# Editing a nanobody against a DUF2249 domain-containing protein

A tryptophan on one of the target's helices was the landmark of this site, its broad ring lying among aliphatic side chains with glutamates nearby. The target was a DUF2249 domain-containing protein from Pseudomonadota, possibly one domain of it, and the binder was a nanobody. Every structure and binding effect described here was a computational prediction, not a measurement.

Target sequence: MTERIIDARWLAPPEPMELTLAALEVLEPGGRLRLLIHREPHMLFSILEEWGYAYLTHANDDGSYDILIWHQGHPAPGSDQTLP

Starting nanobody: QLQLQESGPGLVKPSETLSLTCTVSGGSISKSRHFWGWIRQPPGKGLEWIGHILSTNYTTYNPSLENRVTISVDTSKNQFSLKLSSVTAADTAVYYCARIRIVGGAIDHRGQGTLVTVSS

Predicted complex (target, then binder):
């Protein structure tokens, strides 16, 4: 499992969206993308769902968001399903 | 094979709205992970990117034009469109629709172009 990080917290639109989409286009099937962004990206979520990505969001204490993204059909990060 | 074809009036009066449609055949806007965009080339000048749209309606515009530009997509007709308001002679150009790669932003397919003249 590889994890790539994009820190977009200080970038002006449209850079956060375009960098994220470009990184997702080359994301390997078992890979993960972690996006750091200053606002919850509602437009991104609809794109992710339509294009076959899953995601988890975490709101940080400073008001920023940490969003973990991976291909649908792969195990969620931290989902350890090896035990009955 | 994928084809893009521009259509719309070739002559527009100053202060009016330029309106163009790109019809996509041999491929599907809704099933394609690409930007769908408009570019133009004024006479004797280089290419200028106008803006682009995803099938999900996410749009990005050239900041110099954004107050006058609307790009929309109709996936049921496999078409996308450009409206440019309040045109002047400076907007006379050959207009192209294009499919643009997500990675790197390169145009991988472009229409033949259509000349739009802004004149009284």
């Amino acid at each position: 499992m590889t994890e790539r990080i994009i820190d977009a917290r200080w970038l002006a639109p449209p850079e956060p969206m375009e960098l994220t989409l470009a990184a997702l286009e080359v994301l390997e099937p078992g890979g993960r993308l972690r996006l750091l962004i200053h606002r919850e990206p509602h437009m991104l979520f609809s794109i992710l769902e339509e294009w076959g990505y899953a995601y988890l969001t975490h709101a940080n204490d400073d008001g920023s968001y940490d969003i973990l993204i991976w291909h649908q059909g792969h195990p969620a990060p931290g989902s350890d399903q090896t035990l009955p | 094979q994928l084809q893009l074809q521009e259509s719309g009036p070739g002559l527009v009066k100053p202060s009016e709205t330029l309106s163009l449609t790109c019809t996509v055949s041999g491929g599907s806007i809704s099933k394609s992970r690409h930007f769908w965009g408009w570019i133009r080339q004024p006479p004797g000048k280089g290419l200028e990117w106008i803006g682009h749209i995803l099938s999900t309606n996410y749009t990005t515009y050239n900041p110099s034009l954004e107050n006058r530009v609307t790009i929309s997509v109709d996936t049921s007709k496999n078409q996308f469109s450009l409206k440019l308001s309040s045109v002047t002679a400076a907007d006379t150009a050959v207009y192209y629709c294009a499919r643009i790669r997500i990675v790197g932003g390169a145009i991988d397919h472009r229409g033949q172009g259509t000349l739009v003249t802004v004149s009284s």

Residues were numbered sequentially along each chain, not by an antibody scheme. At the start, the binder's CDR1 loop met target Leu21, Trp51 and Tyr53. CDR2 stretched from target Pro14 to Trp51, with its His52 hydrogen-bonded to target Glu18, while CDR3 covered target Leu21, Ala22, Glu25 and Trp51. Each trial made one edit to the best design so far, called the reference.

## CDR2 and CDR3 against the target's helices

Trial 1 put arginine in place of Leu54, a CDR2 residue that rested against target Ile47 and Trp51. Predicted binding was far weaker, and leucine stayed. The variant could not be placed reliably on the target, so its contacts were unknown. A charged side chain was probably a poor substitute for a compact hydrocarbon on this nonpolar patch.

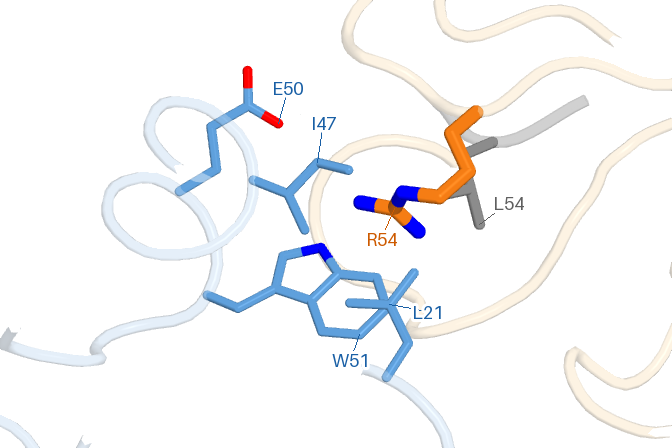
Arginine (orange) in place of binder Leu54 (gray), with target Leu21, Ile47, Glu50 and Trp51 in blue. Only one of the repeated predictions is pictured each time, with dashes for its possible hydrogen bonds; only those that persist from model to model count as bonds in the text.

In trial 2, tyrosine went in place of Thr56, which touched target Ile47 and Glu50 from CDR2. The design ranked worse and was dropped. No dependable binding geometry emerged, but an aromatic ring may have needed more room than the small threonine had occupied.

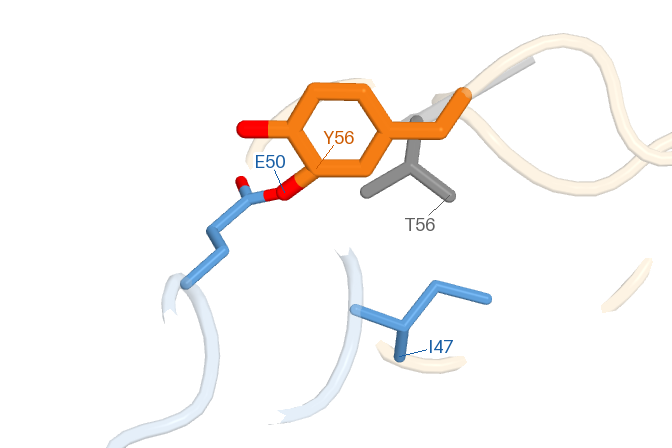
Tyrosine in place of binder Thr56, beside target Ile47 and Glu50.

Trial 3 tested histidine in place of Tyr58, whose ring in CDR2 lay against target Met17 and Met43. Computed binding went down, and tyrosine was retained. The modelled complex was too uncertain to interpret. The smaller, more polar histidine plausibly offered less to the methionines, which tend to pack well against aromatic faces.

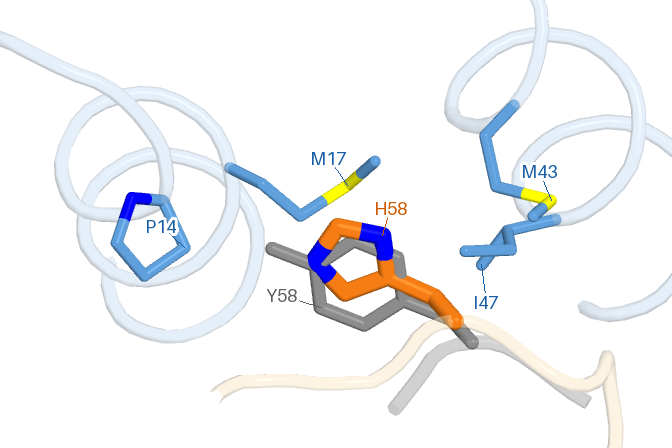
Histidine in place of binder Tyr58, with target Pro14, Met17, Met43 and Ile47.

Trial 4 moved to CDR3, with glutamine in place of Ile102, which contacted target Leu21, Glu25 and Trp51. The edit was predicted to weaken binding greatly and was not kept. The binder's position became uncertain. A likely cost was bringing an amide, which needs water or hydrogen-bond partners, against the target's leucine and tryptophan.

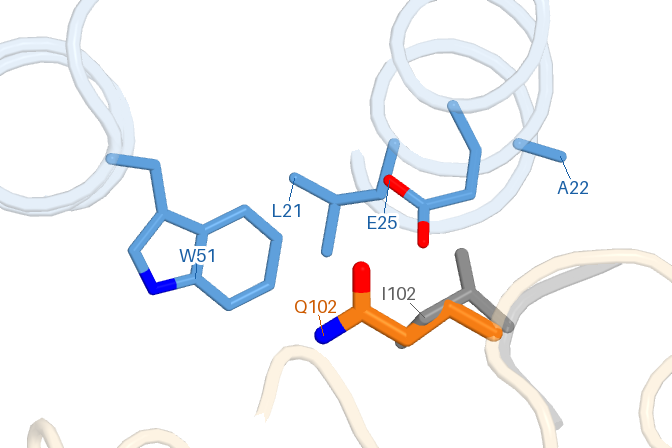
Glutamine in place of binder Ile102, overlaid on the reference's pose with target Leu21, Ala22, Glu25 and Trp51.

## The Pro14 loop and the surroundings of Trp51 on the target

Trial 5 put asparagine in place of Thr60, a CDR2 residue in contact with target Pro14. The variant ranked better and became the reference. Asn60 still touched the proline and added a hydrogen bond to target Glu18, while binder Tyr58 now also contacted that glutamate and hydrogen-bonded to it. The amide's longer reach probably helped organize these polar contacts around the carboxylate.

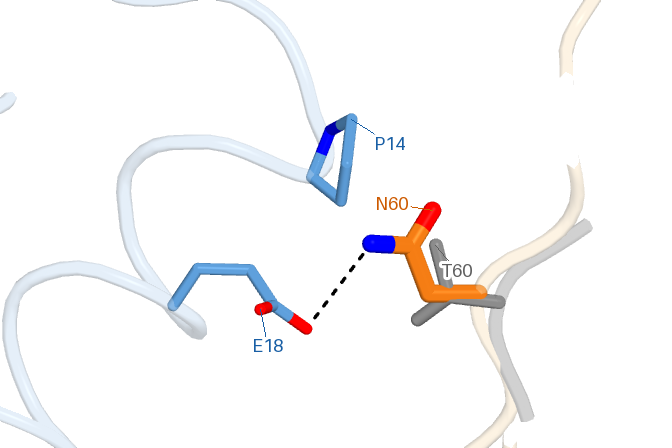
Asparagine in place of binder Thr60, near target Pro14 and Glu18.

Trial 6 introduced glutamine in place of Arg33 in CDR1. In the reference, this arginine lay against target Glu25, Trp51 and Tyr53 and hydrogen-bonded to Tyr53 and the Trp51 backbone. Predicted binding was weaker, so arginine remained. Glutamine preserved the packing and backbone bond at Trp51 but reached neither Glu25 nor Tyr53. Binder Lys31 gained contact and a backbone hydrogen bond with target Glu50, and binder Ile102 met target Ala22, apparently without making up the loss.

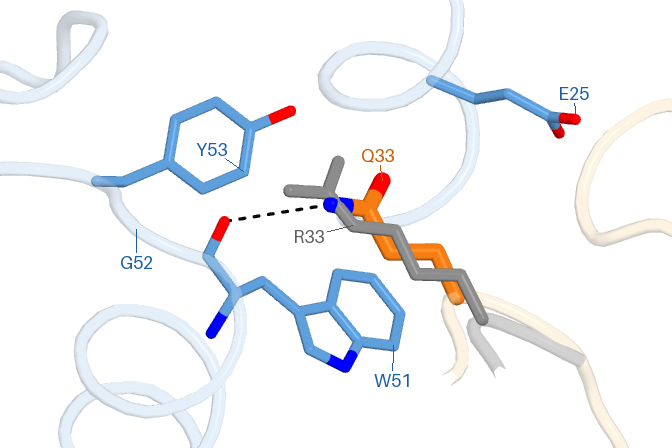
Glutamine in place of binder Arg33, with target Glu25, Trp51, Gly52 and Tyr53.

For trial 7, tyrosine stood in place of Ile102, the CDR3 residue set against target Leu21, Glu25 and Trp51. Computed binding fell sharply, and the edit was discarded. There was no trustworthy arrangement to inspect. Taken with the glutamine result, this suggested that the position needed both nonpolar character and a compact shape.

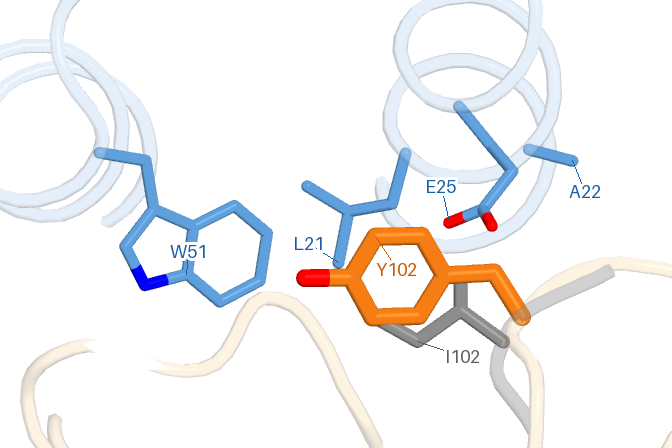
Tyrosine in place of binder Ile102, among target Leu21, Ala22, Glu25 and Trp51.

Trial 8 put aspartate in place of Leu54, the binder's CDR2 contact with target Ile47 and Trp51. It ranked far worse, leaving the reference unchanged, and the complex was again poorly defined. Since either charge had fared badly here, the likeliest explanation was lost hydrophobic packing together with the cost of burying an ion.

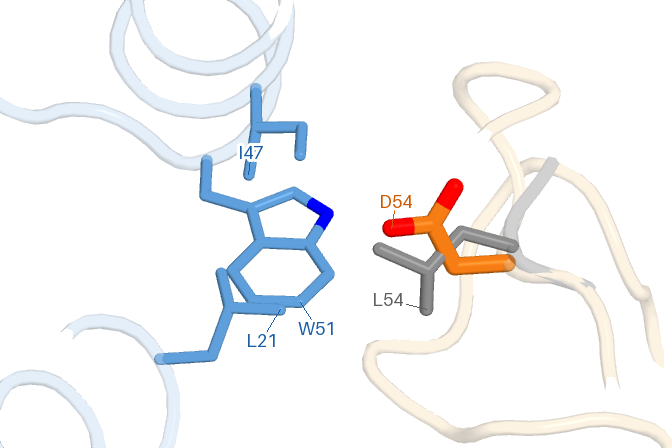
Aspartate in place of binder Leu54, overlaid on the reference's pose with target Leu21, Ile47 and Trp51.

Trial 9 tried tyrosine in place of Arg33, which linked CDR1 to target Glu25, Trp51 and Tyr53. Predicted binding was much weaker, and arginine was kept. The variant's placement was unreliable. Despite the aromatic neighbours, a rigid ring probably could not follow the path by which arginine's flexible chain reached its hydrogen-bond partners.

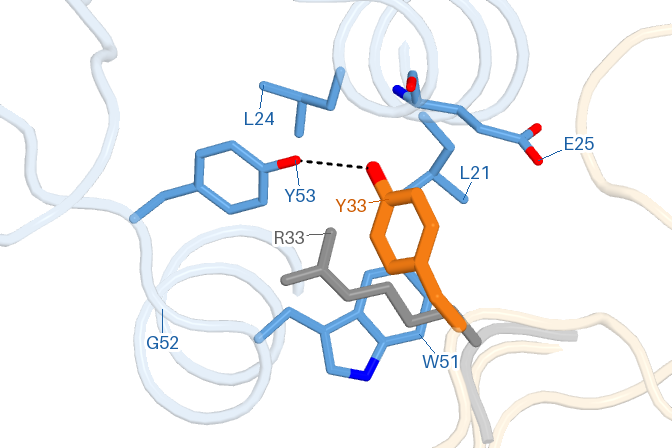
Tyrosine in place of binder Arg33, with target Leu21, Leu24, Glu25, Trp51, Gly52 and Tyr53.

## Beside the target's Glu18 and Glu50

Trial 10 removed a hydroxyl by putting phenylalanine in place of Tyr58. The binder's tyrosine touched target Met17, Glu18 and Met43 and hydrogen-bonded to Glu18. The edit was predicted to weaken binding and was set aside. Phenylalanine kept those neighbours and added target Pro14, but could not form the hydrogen bond. Elsewhere, binder Asn60 gained packing against Glu18 and binder Leu54 lost target Ile47. The hydroxyl therefore seemed to contribute something beyond the ring alone.

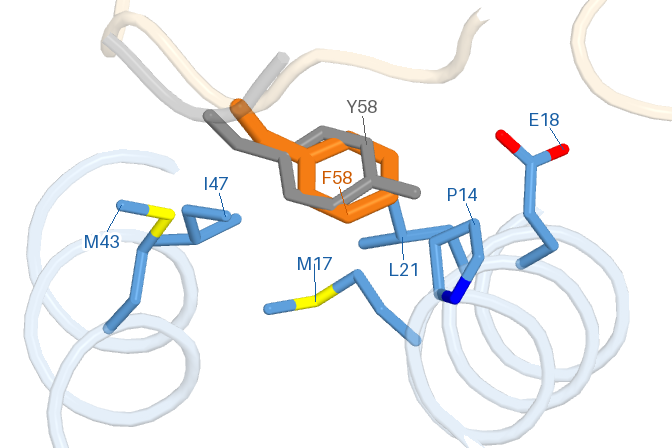
Phenylalanine in place of binder Tyr58, with target Pro14, Met17, Glu18, Leu21, Met43 and Ile47.

In trial 11, lysine went in place of Gly105, a CDR3 residue with no consistent target contact. Computed binding went up, and this design, carrying Asn60 and Lys105, became the reference. The lysine lay against target Glu18 and formed a salt bridge with it. The gain most likely came from supplying a complementary charge where there had been no side chain.

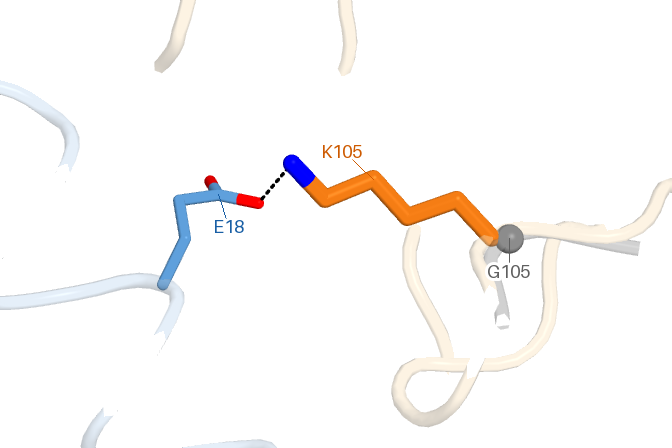
Lysine in place of binder Gly105, with target Glu18.

Trial 12 put glutamate in place of Thr56, the CDR2 neighbour of target Ile47 and Glu50. The variant ranked far worse and was not carried forward. Glu56 made no lasting contact with the target, and binder Arg33 lost its hydrogen bond to target Tyr53. Repulsion from Glu50 was a plausible cause, and the earlier tyrosine result suggested that extra size was also unwelcome.

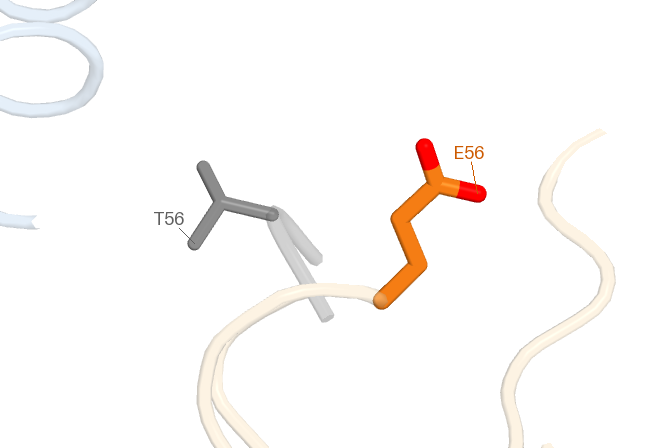
Glutamate in place of binder Thr56, with the earlier binder overlaid on the variant's pose and no target residue near enough to draw.

## Along the target helix bearing Leu21

Trial 13 tested leucine in place of Phe35, a CDR1 residue that by then contacted both Glu18 and Leu21 of the target. Predicted binding dropped steeply, so phenylalanine stayed. The prediction did not settle on a credible complex. Leucine was still hydrophobic, which suggested that the ring's size or flat shape mattered.

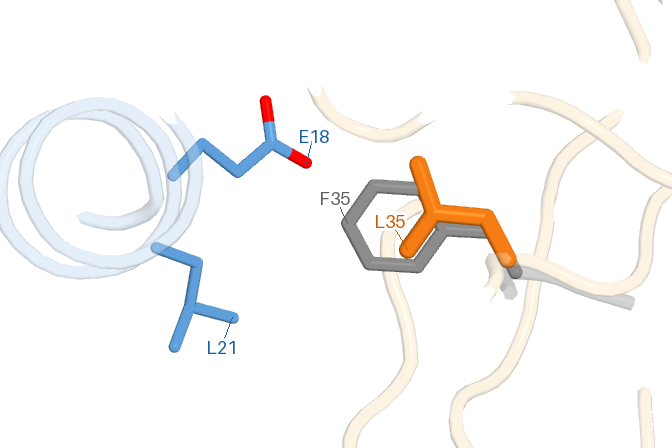
Leucine in place of binder Phe35, beside target Glu18 and Leu21.

Trial 14 put methionine in place of Phe35, at the same binder contact with target Glu18 and Leu21. This ranked far worse and was also dropped, with no reliable contacts to examine. A longer, more flexible nonpolar chain apparently could not replace the aromatic face either.

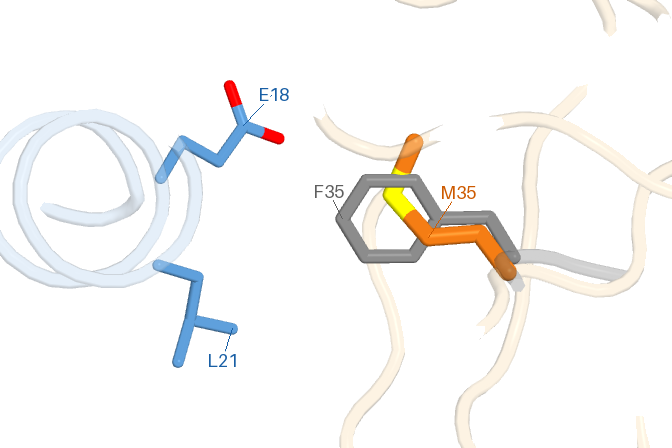
Methionine in place of binder Phe35, beside target Glu18 and Leu21.

Trial 15 introduced tryptophan in place of Val103, which sat against target Ala22 and Glu25 from CDR3. Computed binding went down, and valine was retained. Tryptophan kept those contacts, reached target Val26 and hydrogen-bonded through its backbone to Glu25, while binder Tyr58 gained target Leu21. However, the binder lost the hydrogen bond from Arg33 to target Tyr53, along with the packing of Leu54 against target Ile47 and of Lys105 against target Glu18. The bulky ring may have won local contact by shifting the rest of the interface.

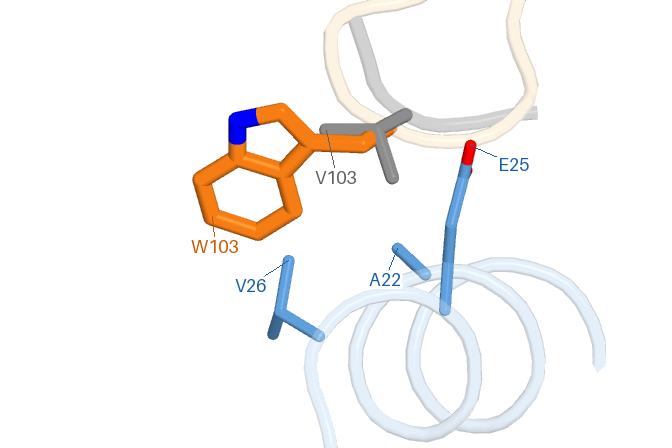
Tryptophan in place of binder Val103, with target Ala22, Glu25 and Val26.

## The target's Tyr53 strand and proline loop

In trial 16, isoleucine went in place of Arg33. The binder's arginine rested on target Trp51 and hydrogen-bonded to its backbone and to target Tyr53. The edit was predicted to weaken binding greatly and was rejected. Isoleucine still touched Trp51 but made neither bond, although binder Val103 gained a backbone hydrogen bond to target Glu25. Glutamine had kept the bond to the Trp51 backbone and cost less, so well-placed hydrogen bonding seemed central to this position.

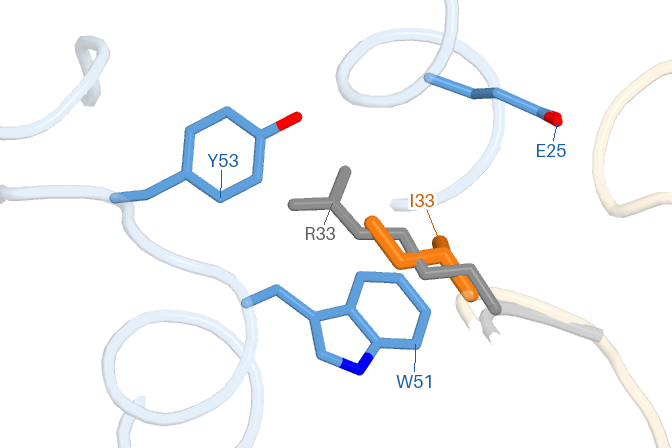
Isoleucine in place of binder Arg33, with target Glu25, Trp51 and Tyr53.

Trial 17 put tyrosine in place of Asn60, the CDR2 residue that touched target Pro14 and hydrogen-bonded to target Glu18. Predicted binding was stronger, and the variant became the reference. Tyr60 gave up that hydrogen bond but lay against both Pro13 and Pro14 of the target. Binder Lys105 lost its packing against Glu18 while keeping the salt bridge. Aromatic rings often stack favorably on prolines, and the broader contact probably outweighed a bond to a glutamate that had other partners.

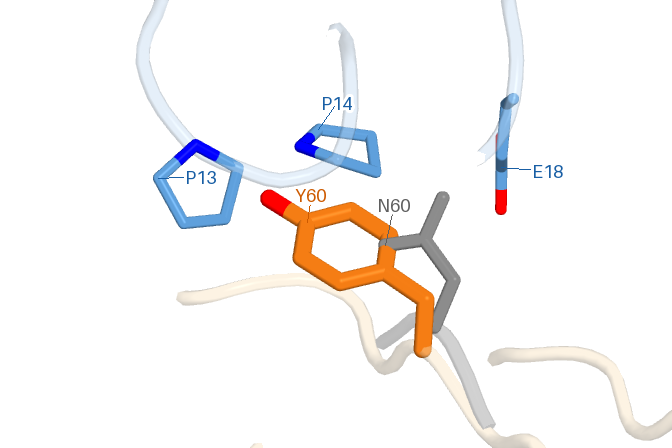
Tyrosine in place of binder Asn60, with target Pro13, Pro14 and Glu18.

## The interface as a whole

The best design overall came from trial 17. Relative to the start, it carried tyrosine in place of Thr60 and lysine in place of Gly105. It ranked far better than the starting nanobody, and its interface was predicted with confidence.

Final nanobody: QLQLQESGPGLVKPSETLSLTCTVSGGSISKSRHFWGWIRQPPGKGLEWIGHILSTNYTYYNPSLENRVTISVDTSKNQFSLKLSSVTAADTAVYYCARIRIVGKAIDHRGQGTLVTVSS

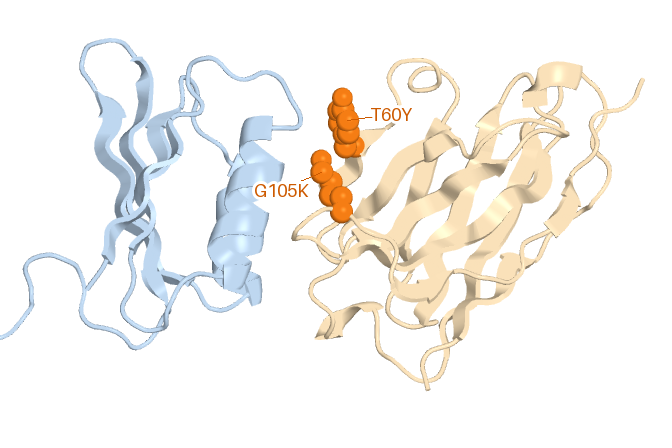
The final complex, with the target in pale blue, the binder in pale orange and the side chains changed from the start as orange spheres.

The predictions favored a closely fitted hydrophobic centre over target Leu21, Ile47 and Trp51. This called for an aromatic ring at binder position 35 and branched aliphatic side chains at 54 and 102. Beside them, binder Arg33 was preferred, probably for its ability to hydrogen-bond to both target Tyr53 and the Trp51 backbone. The binder's small Thr56 and Val103 outranked the larger replacements tried.

At target Glu18, the predictions favored a hydroxyl from binder Tyr58, whose ring also covered the target's methionines, and a positive charge from binder Lys105. Binder His52 hydrogen-bonded there too, but its contribution was not tested. Against the target's prolines, tyrosine did best at binder position 60.

The binder changes to avoid, by these predictions, were charge at 54, a polar or bulky residue at 102, a ring or nonpolar residue at 33, an acid at 56 facing target Glu50, and loss of the ring at 35 or the hydroxyl at 58. Added bulk was favored where it met a suitable partner and left the central contacts intact.